# A nanobody against a glutaredoxin domain: apolar and charged surfaces side by side

The target, a glutaredoxin domain-containing protein, poses a mixed chemical problem. Apolar side chains on its loops and helices lie beside acidic residues and an arginine. A binder must cover the apolar surface while replacing the hydrogen bonds to water that the polar groups give up.

Target sequence: MSAREVKVYSTPTCPWCRKVKQFFEDNGIEYKDFNVAEDSAAREEMINKCKQLAVPTICIDGEVIVGFNEAQLKEKLGL

Starting nanobody: QVQLQESGGGLVQAGGSLRLSCAASGSSIRNYIIDWDRQAPGKQRELVATISSRGRTDYADSVKGRFTISRDNAKNTVYLQMNSLKPEDTAVYYCNAWIFDENYRLEGYWGQGTQVTVSS

Predicted starting complex, target first:
């Protein structure tokens, strides 16, 4: 099985951010969480590299998914 | 929804100090992330300092230890204290405000800039 790099750009107060993290945890998916309200480097990365202003933004092996799109996430992760 | 007005720029000798102010109106800055950026002639705009709504600060390596960002929510104002100024700090300094809206989308607001010139 190949490891996937899963990054989540989030804020603590965002309900959809909590839902996507819970989804990953429920399905045994390892992910790295970036708090873009407090982490300026992560915020710059979301804006400038991922070209996104909305949280949650999820990056899976370089592909950007905006928002909690459960169907798209399941497809990407083979769930 | 927030308007930003920078002030405090000017001409200063190397080794000197300036304090920039970013006065906000139209909305309280309490929930905003505030950045100071700068742009020197012929260079790209770069982030200098940032302060979160909770007061967490971060700085570009080039200014760390010399510049201090602070906020005074009662005065609706953010400051950039610039010490030990160098000619390389010469630039237009911009105040920017960021907030996540009700759809968790980051909205940005910019000031007009204030010129800082550091002579040797």
């Amino acid at each position: 099985m190949s490891a996937r790099e899963v990054k989540v750009y989030s804020t603590p107060t965002c309900p959809w951010c909590r839902k996507v993290k819970q989804f990953f945890e429920d399905n045994g998916i390892e992910y790295k969480d970036f708090n873009v309200a407090e982490d300026s480097a992560a915020r710059e990365e979301m804006i400038n590299k991922c070209k996104q202003l909305a949280v949650p933004t999820i990056c899976i092996d370089g592909e950007v998914i905006v928002g909690f799109n459960e169907a798209q996430l399941k497809e990407k992760l083979g769930l | 929804q927030v308007q930003l007005q920078e002030s405090g720029g000017g001409l200063v000798q190397a080794g000197g100090s300036l304090r920039l102010s970013c006065a906000a109106s139209g909305s309280s800055i309490r929930n905003y992330i505030i950045d100071w950026d700068r742009q020197a002639p012929g260079k790209q705009r770069e982030l200098v300092a940032t302060i979160s709504s909770r007061g967490r600060t971060d700085y570009a390596d080039s200014v760390k230890g010399r510049f201090t960002i602070s906020r005074d929510n009662a005065k609706n104002t953010v400051y950039l204290q610039m010490n030990s100024l160098k000619p390389e700090d010469t630039a237009v300094y911009y105040c920017n405000a960021w907030i996540f809206d009700e759809n968790y989308r980051l909205e940005g607001y910019w000031g007009q800039g204030t010129q800082v010139t550091v002579s040797s």

All structures and binding outcomes here come from computation, not measurement. Numbering runs sequentially along each chain rather than by an antibody scheme. Substitutions are always in the nanobody, whose binding loops are CDR1, CDR2 and CDR3. Each mutant is made from the current lead, initially the starting design, and is discarded unless it takes over that role.

## The three loops on the target surface

The first mutant combines Ile33Val, Asp58Ala and Tyr104Ser. Ile33 rests against target Ala37 and Arg43, and Asp58 hydrogen-bonds to target Ser40. Tyr104 covers target Cys14 and Pro15 and makes a backbone hydrogen bond with target Val55. Under these substitutions, the interface is predicted to become much weaker. No reliable pose emerges. All three side chains shrink, so lost contact is a plausible cause.

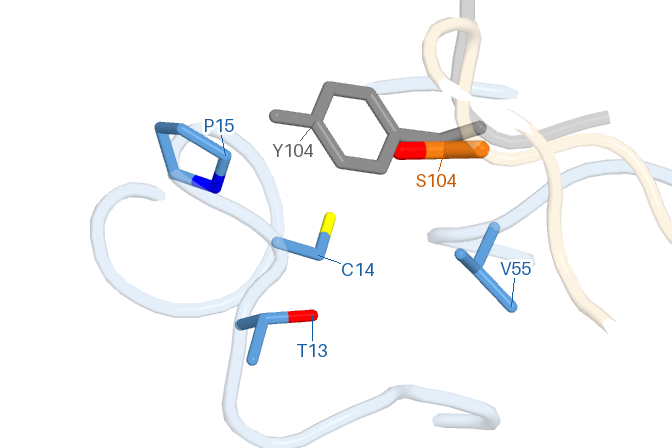
Tyr104Ser near target Cys14, Pro15 and Val55, with the old side chain gray, the new one orange and target residues blue. In every panel, a dashed line is a polar contact in that particular model; the discussion ignores those that don't recur across predictions.

Arg105Leu and Leu106Trp alter neighbors in CDR3. Both original residues touch target Leu53, and Leu106 also bonds to it backbone to backbone and contacts target Arg43 and Ile47. Relative to the current lead, the pair greatly weakens the predicted association. The binder's placement is uncertain, perhaps because tryptophan is too bulky here.

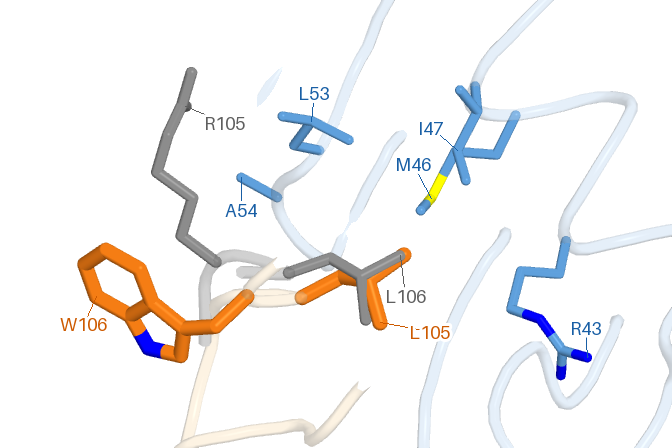
Leu106Trp and Arg105Leu near target Arg43, Ile47 and Leu53.

Ser52Thr changes a hydrogen-bond partner of target Glu38, while Ile99Pro changes a residue without lasting target contact. With the current lead as baseline, computed affinity falls sharply. The complex is poorly defined. Proline may distort CDR3, though the two effects cannot be separated.

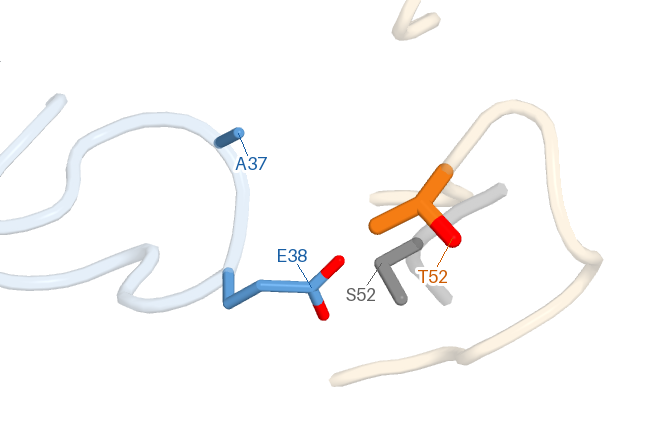
Ser52Thr beside target Ala37 and Glu38.

Asp35Gln, Thr50Gln and Ser52Ile come together. Asp35 grazes target Arg43, Thr50 hydrogen-bonds to that arginine and touches target Ser40, and Ser52 bonds to target Glu38. Under these substitutions, the modelled interface becomes stronger, and this mutant becomes the current lead.

Both glutamines hydrogen-bond to target Arg43. The backbone of target Glu38 bonds to Gln50 and binder Arg56, which also forms a salt bridge with that glutamate, while Ile52 rests against it. Binder Trp98 gains target Ile47, and Asp58 loses its bond to target Ser40. The long amides probably extend the polar network, although no single substitution can be credited.

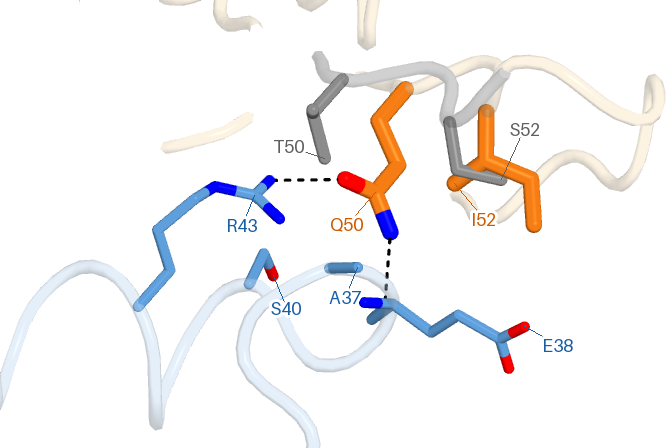
Thr50Gln and Ser52Ile near target Ala37, Glu38, Ser40 and Arg43.

## CDR3 and the apolar surface around target Leu53

Leu106Phe alone replaces the leucine lying against target Arg43, Ile47 and Leu53. Relative to the current lead, it greatly weakens the predicted association. No dependable pose is found. Since phenylalanine is also hydrophobic, the ring's size and flat shape are the likely obstacles.

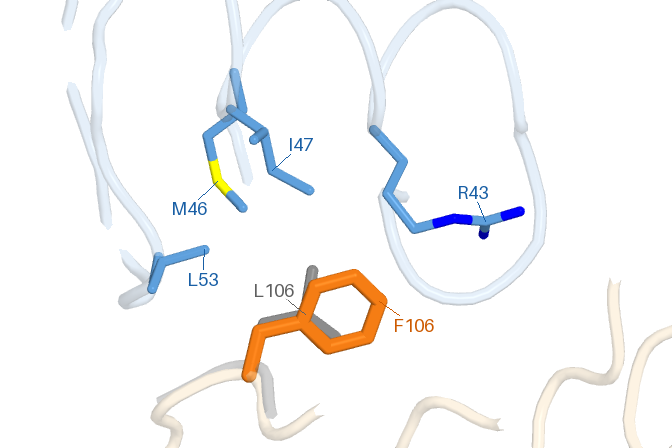
Leu106Phe among target Arg43, Met46, Ile47 and Leu53.

Asp58Val, Arg105Leu and Leu106Ala change a marginal contact with target Glu38 and both residues touching target Leu53. Against the current lead, expected affinity drops steeply. The binding geometry is unresolved. Alanine may leave a cavity, but its companions could also contribute.

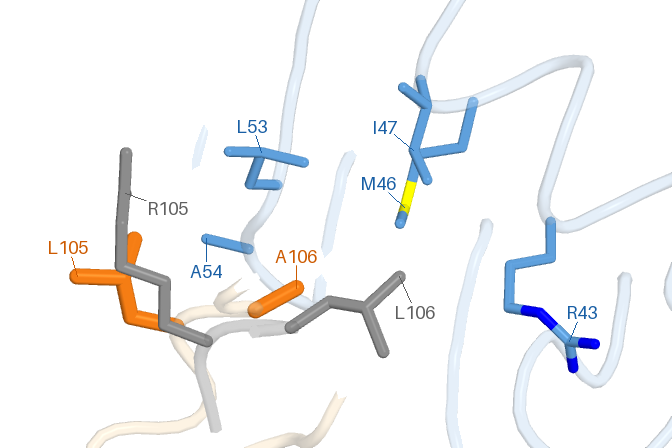
Leu106Ala and Arg105Leu near target Ile47, Leu53 and Ala54.

Tyr104Ile and Leu106Tyr remove the ring over target Cys14 and Pro15 and put one where leucine meets target Ile47 and Leu53. Under this pair, the interface is predicted to become much weaker. The pose is unreliable, and either change of shape could disrupt the fit.

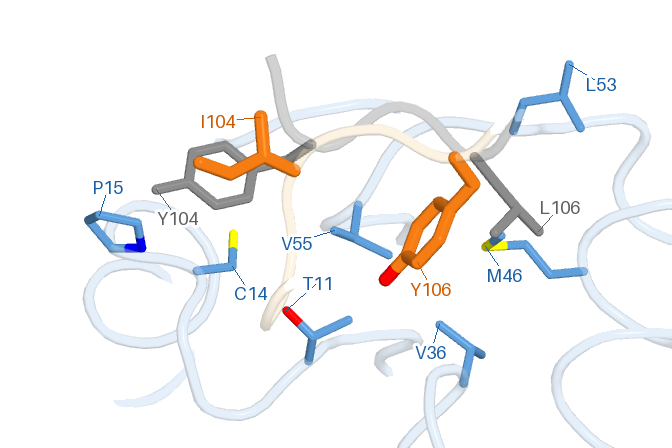
Leu106Tyr and Tyr104Ile near target Cys14, Pro15, Leu53 and Val55, with the mutant laid onto the earlier design's pose.

Leu106Ile moves the branch point of the side chain facing target Arg43, Ile47 and Leu53. Relative to the current lead, the predicted association is essentially unaltered, and leucine stays. Isoleucine keeps those contacts and the backbone bond, presumably because its volume matches. Elsewhere, binder Arg105 gains target Ala54, while Ile33 loses target Arg43 and Arg56 loses its bond to the target Glu38 backbone.

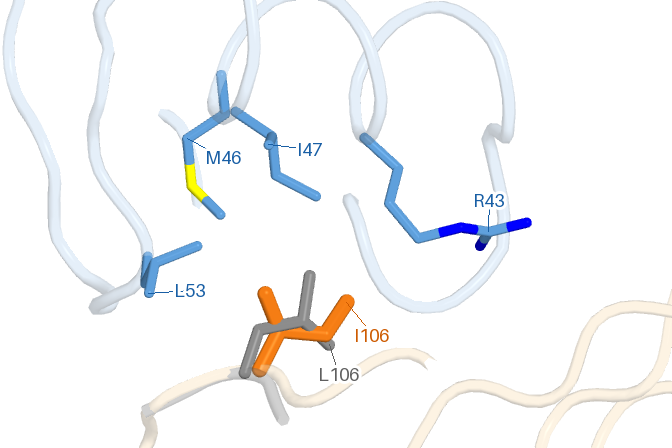
Leu106Ile among target Arg43, Met46, Ile47 and Leu53.

Ile33Gln and Tyr104Ile replace the residues that cover target Ala37 and Arg43 and target Cys14 and Pro15, respectively. With the current lead as baseline, computed affinity is far lower. The binder finds no well-defined position. Added polarity at 33 or the missing ring at 104 may be responsible.

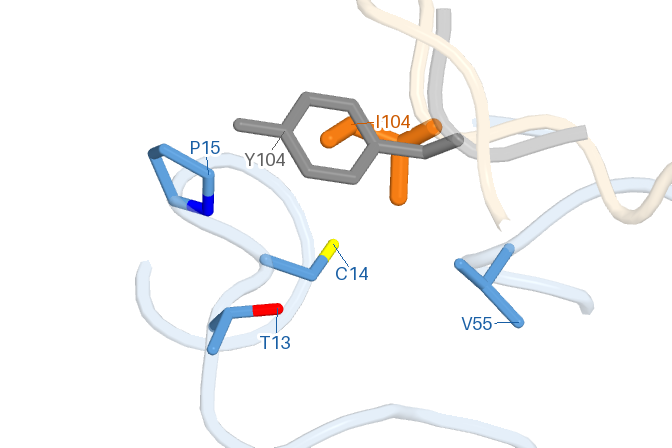
Tyr104Ile near target Thr13, Cys14, Pro15 and Val55.

Leu106Met puts an unbranched chain in place of the leucine against target Arg43, Ile47 and Leu53. Under this substitution, the modelled interface becomes weaker. Methionine keeps every contact and adds target Met46, so the contacts do not explain the loss. Ordering a more flexible chain may cost more than the extra reach returns.

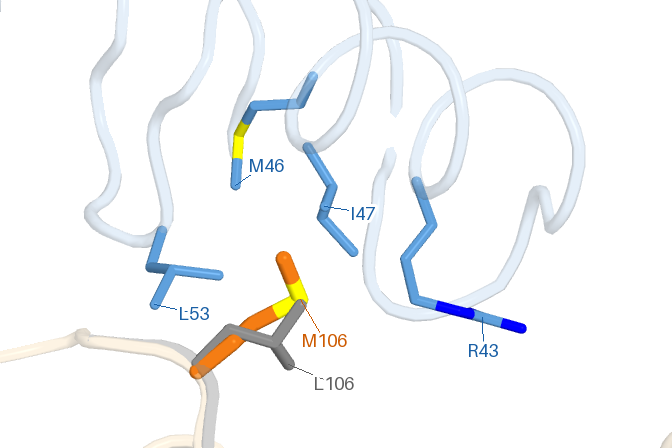
Leu106Met among target Arg43, Met46, Ile47 and Leu53.

## The target loop from Val36 to Asp39 and its neighbors

Arg54Asn changes a CDR2 residue with no persistent target contact. Relative to the current lead, the predicted association is about the same, and arginine stays. Asparagine only brushes target Glu38, apparently too lightly to matter.

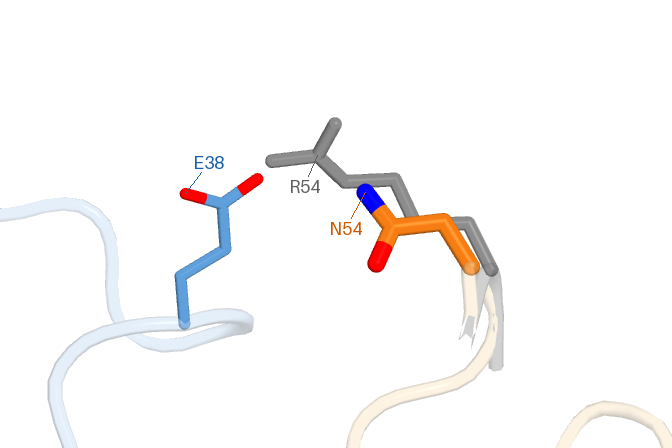
Arg54Asn near target Glu38.

Phe100Leu replaces the CDR3 ring that spans target Thr11, Val36, Ala37 and Val55. Against the current lead, it lowers expected affinity sharply. Leucine retains target Thr11 and Val55 but misses Val36 and Ala37. Binder Leu106 also loses target Ile47, though Arg105 gains target Ala54. The ring's breadth seems necessary to bridge this patch.

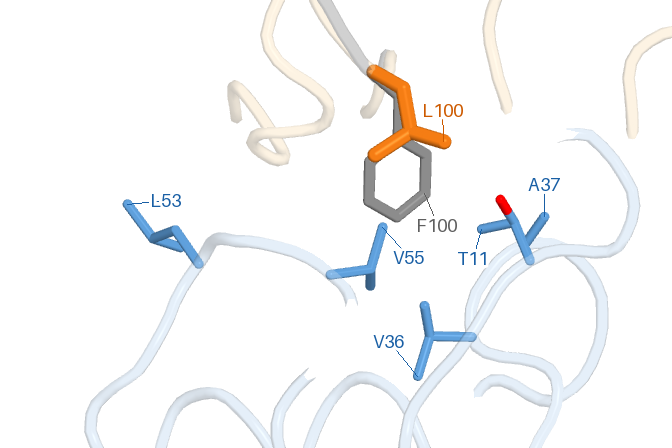
Phe100Leu near target Thr11, Val36, Ala37 and Val55.

Ile33Asn and Arg105Phe alter the contacts with target Ala37 and Arg43 and with target Leu53, respectively. Under this pair, the interface is predicted to become much weaker. No trustworthy pose remains, so the contacts cannot show which substitution is responsible.

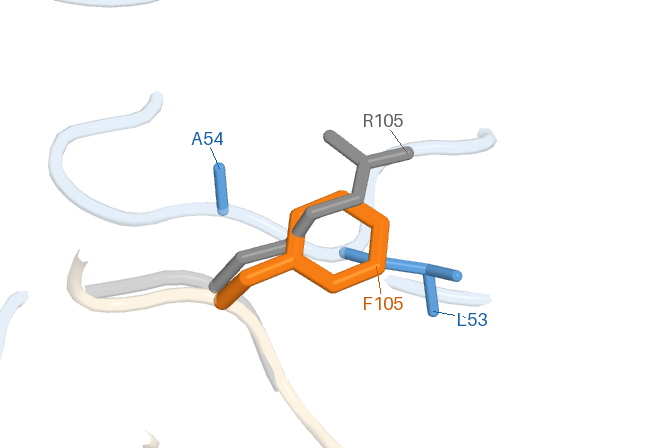
Arg105Phe beside target Leu53 and Ala54.

Ile52Ser and Arg54Ser replace the isoleucine resting on target Glu38 and the unengaged arginine nearby. Relative to the current lead, they strengthen the predicted association, and this mutant takes over as lead.

Both serines hydrogen-bond to target Glu38, and Gln50 now touches target Ser40. Binder Arg56 gives up its salt bridge with target Glu38 and contacts target Asp39, whose charge also lies near the like charge of binder Asp58. Short hydroxyl donors plausibly suit the carboxylate well enough to outweigh these costs, though the credit belongs to the pair.

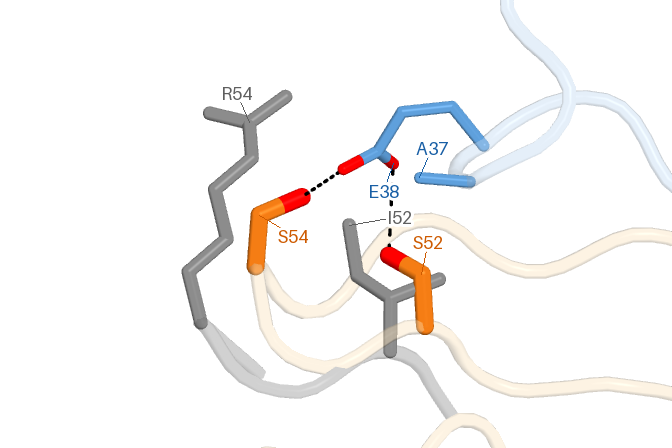
Ile52Ser and Arg54Ser beside target Ala37 and Glu38.

Ile33Phe, Gln35Asp and Tyr104Lys change Ile33 by target Ala37, the amide bonded to target Arg43, and the ring over target Cys14 and Pro15. With the current lead as baseline, computed affinity falls steeply. The arrangement of the complex is uncertain, and crowding, a lost hydrogen bond or lost apolar cover could each contribute.

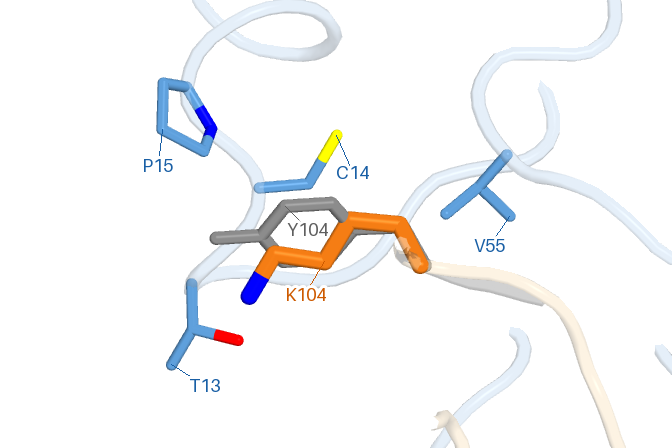
Tyr104Lys near target Thr13, Cys14, Pro15 and Val55.

## The flanks and tip of CDR3

Gly108Arg adds a long, charged side chain at a position with no stable target contact. Under this substitution, the modelled interface becomes much weaker. Arginine does not engage the target either, but other contacts shift. Binder Ile33 leaves target Arg43 for Glu38 and Ser40, and Gln50 trades its bond to the target Glu38 backbone for one to Ser40. The effect appears indirect, perhaps through a loop shape that needs glycine.

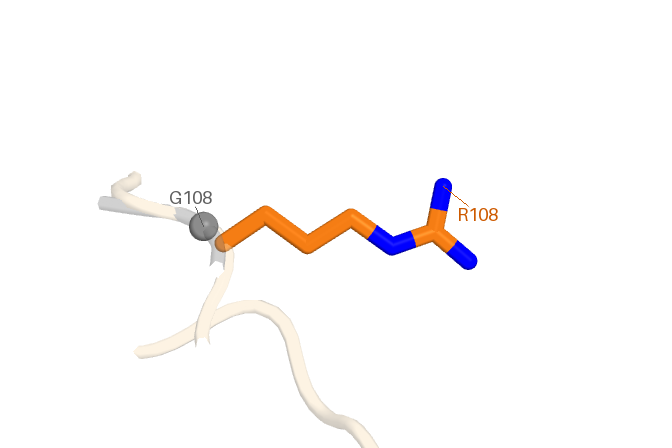
Gly108Arg, with no target residue close enough to be drawn.

Trp98Leu shrinks a side chain that contacts target Ile47. Relative to the current lead, it strengthens the predicted association, and the mutant becomes the new lead. Leucine lies against target Arg43 instead. The smaller residue may fit more comfortably along the arginine's hydrocarbon stem.

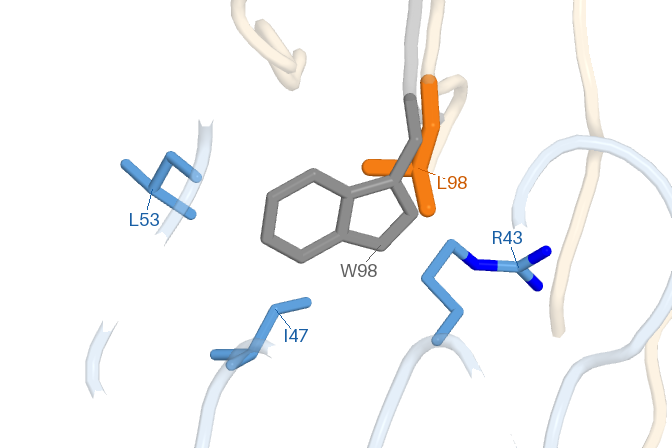
Trp98Leu near target Arg43, Ile47 and Leu53.

Tyr104Lys on its own replaces the ring covering target Cys14 and Pro15. Against the current lead, it greatly lowers expected affinity. The backbone bond to target Val55 survives, but both side-chain contacts vanish. A flexible, charged chain is probably a poor substitute for a flat surface against proline.

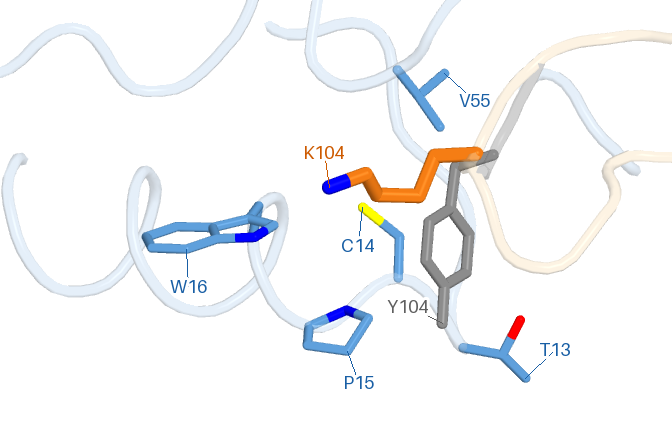
Tyr104Lys near target Cys14, Pro15, Trp16 and Val55.

## The assembled interface

The best design is the lead produced by Trp98Leu, which also carries Asp35Gln, Thr50Gln and Arg54Ser, with position 52 back to serine. It has a confidently modelled interface and is predicted to bind far more strongly than the starting nanobody.

Final nanobody: QVQLQESGGGLVQAGGSLRLSCAASGSSIRNYIIQWDRQAPGKQRELVAQISSSGRTDYADSVKGRFTISRDNAKNTVYLQMNSLKPEDTAVYYCNALIFDENYRLEGYWGQGTQVTVSS

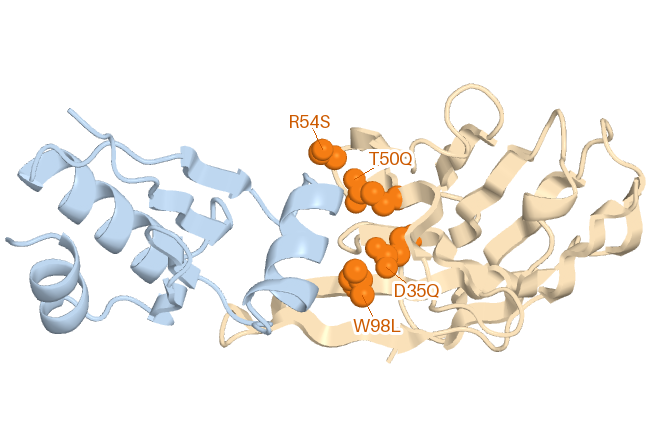
The whole final complex, with the target pale blue, the binder pale orange and side chains that differ from the start as orange spheres.

On the apolar surface, the predictions favor closely matched shapes in CDR3. Phe100 spans target Thr11, Val36, Ala37 and Val55, and Tyr104 covers target Cys14 and Pro15. Position 106 suits a branched aliphatic residue, leucine or isoleucine, against target Ile47 and Leu53, and position 98 favors leucine over tryptophan. Backbone hydrogen bonds from 104 and 106 tie the loop to target Val55 and Leu53.

On the polar surface, the predictions favor neutral hydrogen-bonding groups: glutamines at 35 and 50 for target Arg43, and serines at 52 and 54 for target Glu38, each supported only in combination. Binder Arg56 ends in a salt bridge with target Asp39. Ile33 and Arg105 are prudent to keep, although neither is ever changed alone. The predictions argue against giving up the rings at 100 and 104, placing an aromatic residue or methionine at 106, and replacing Gly108 with arginine.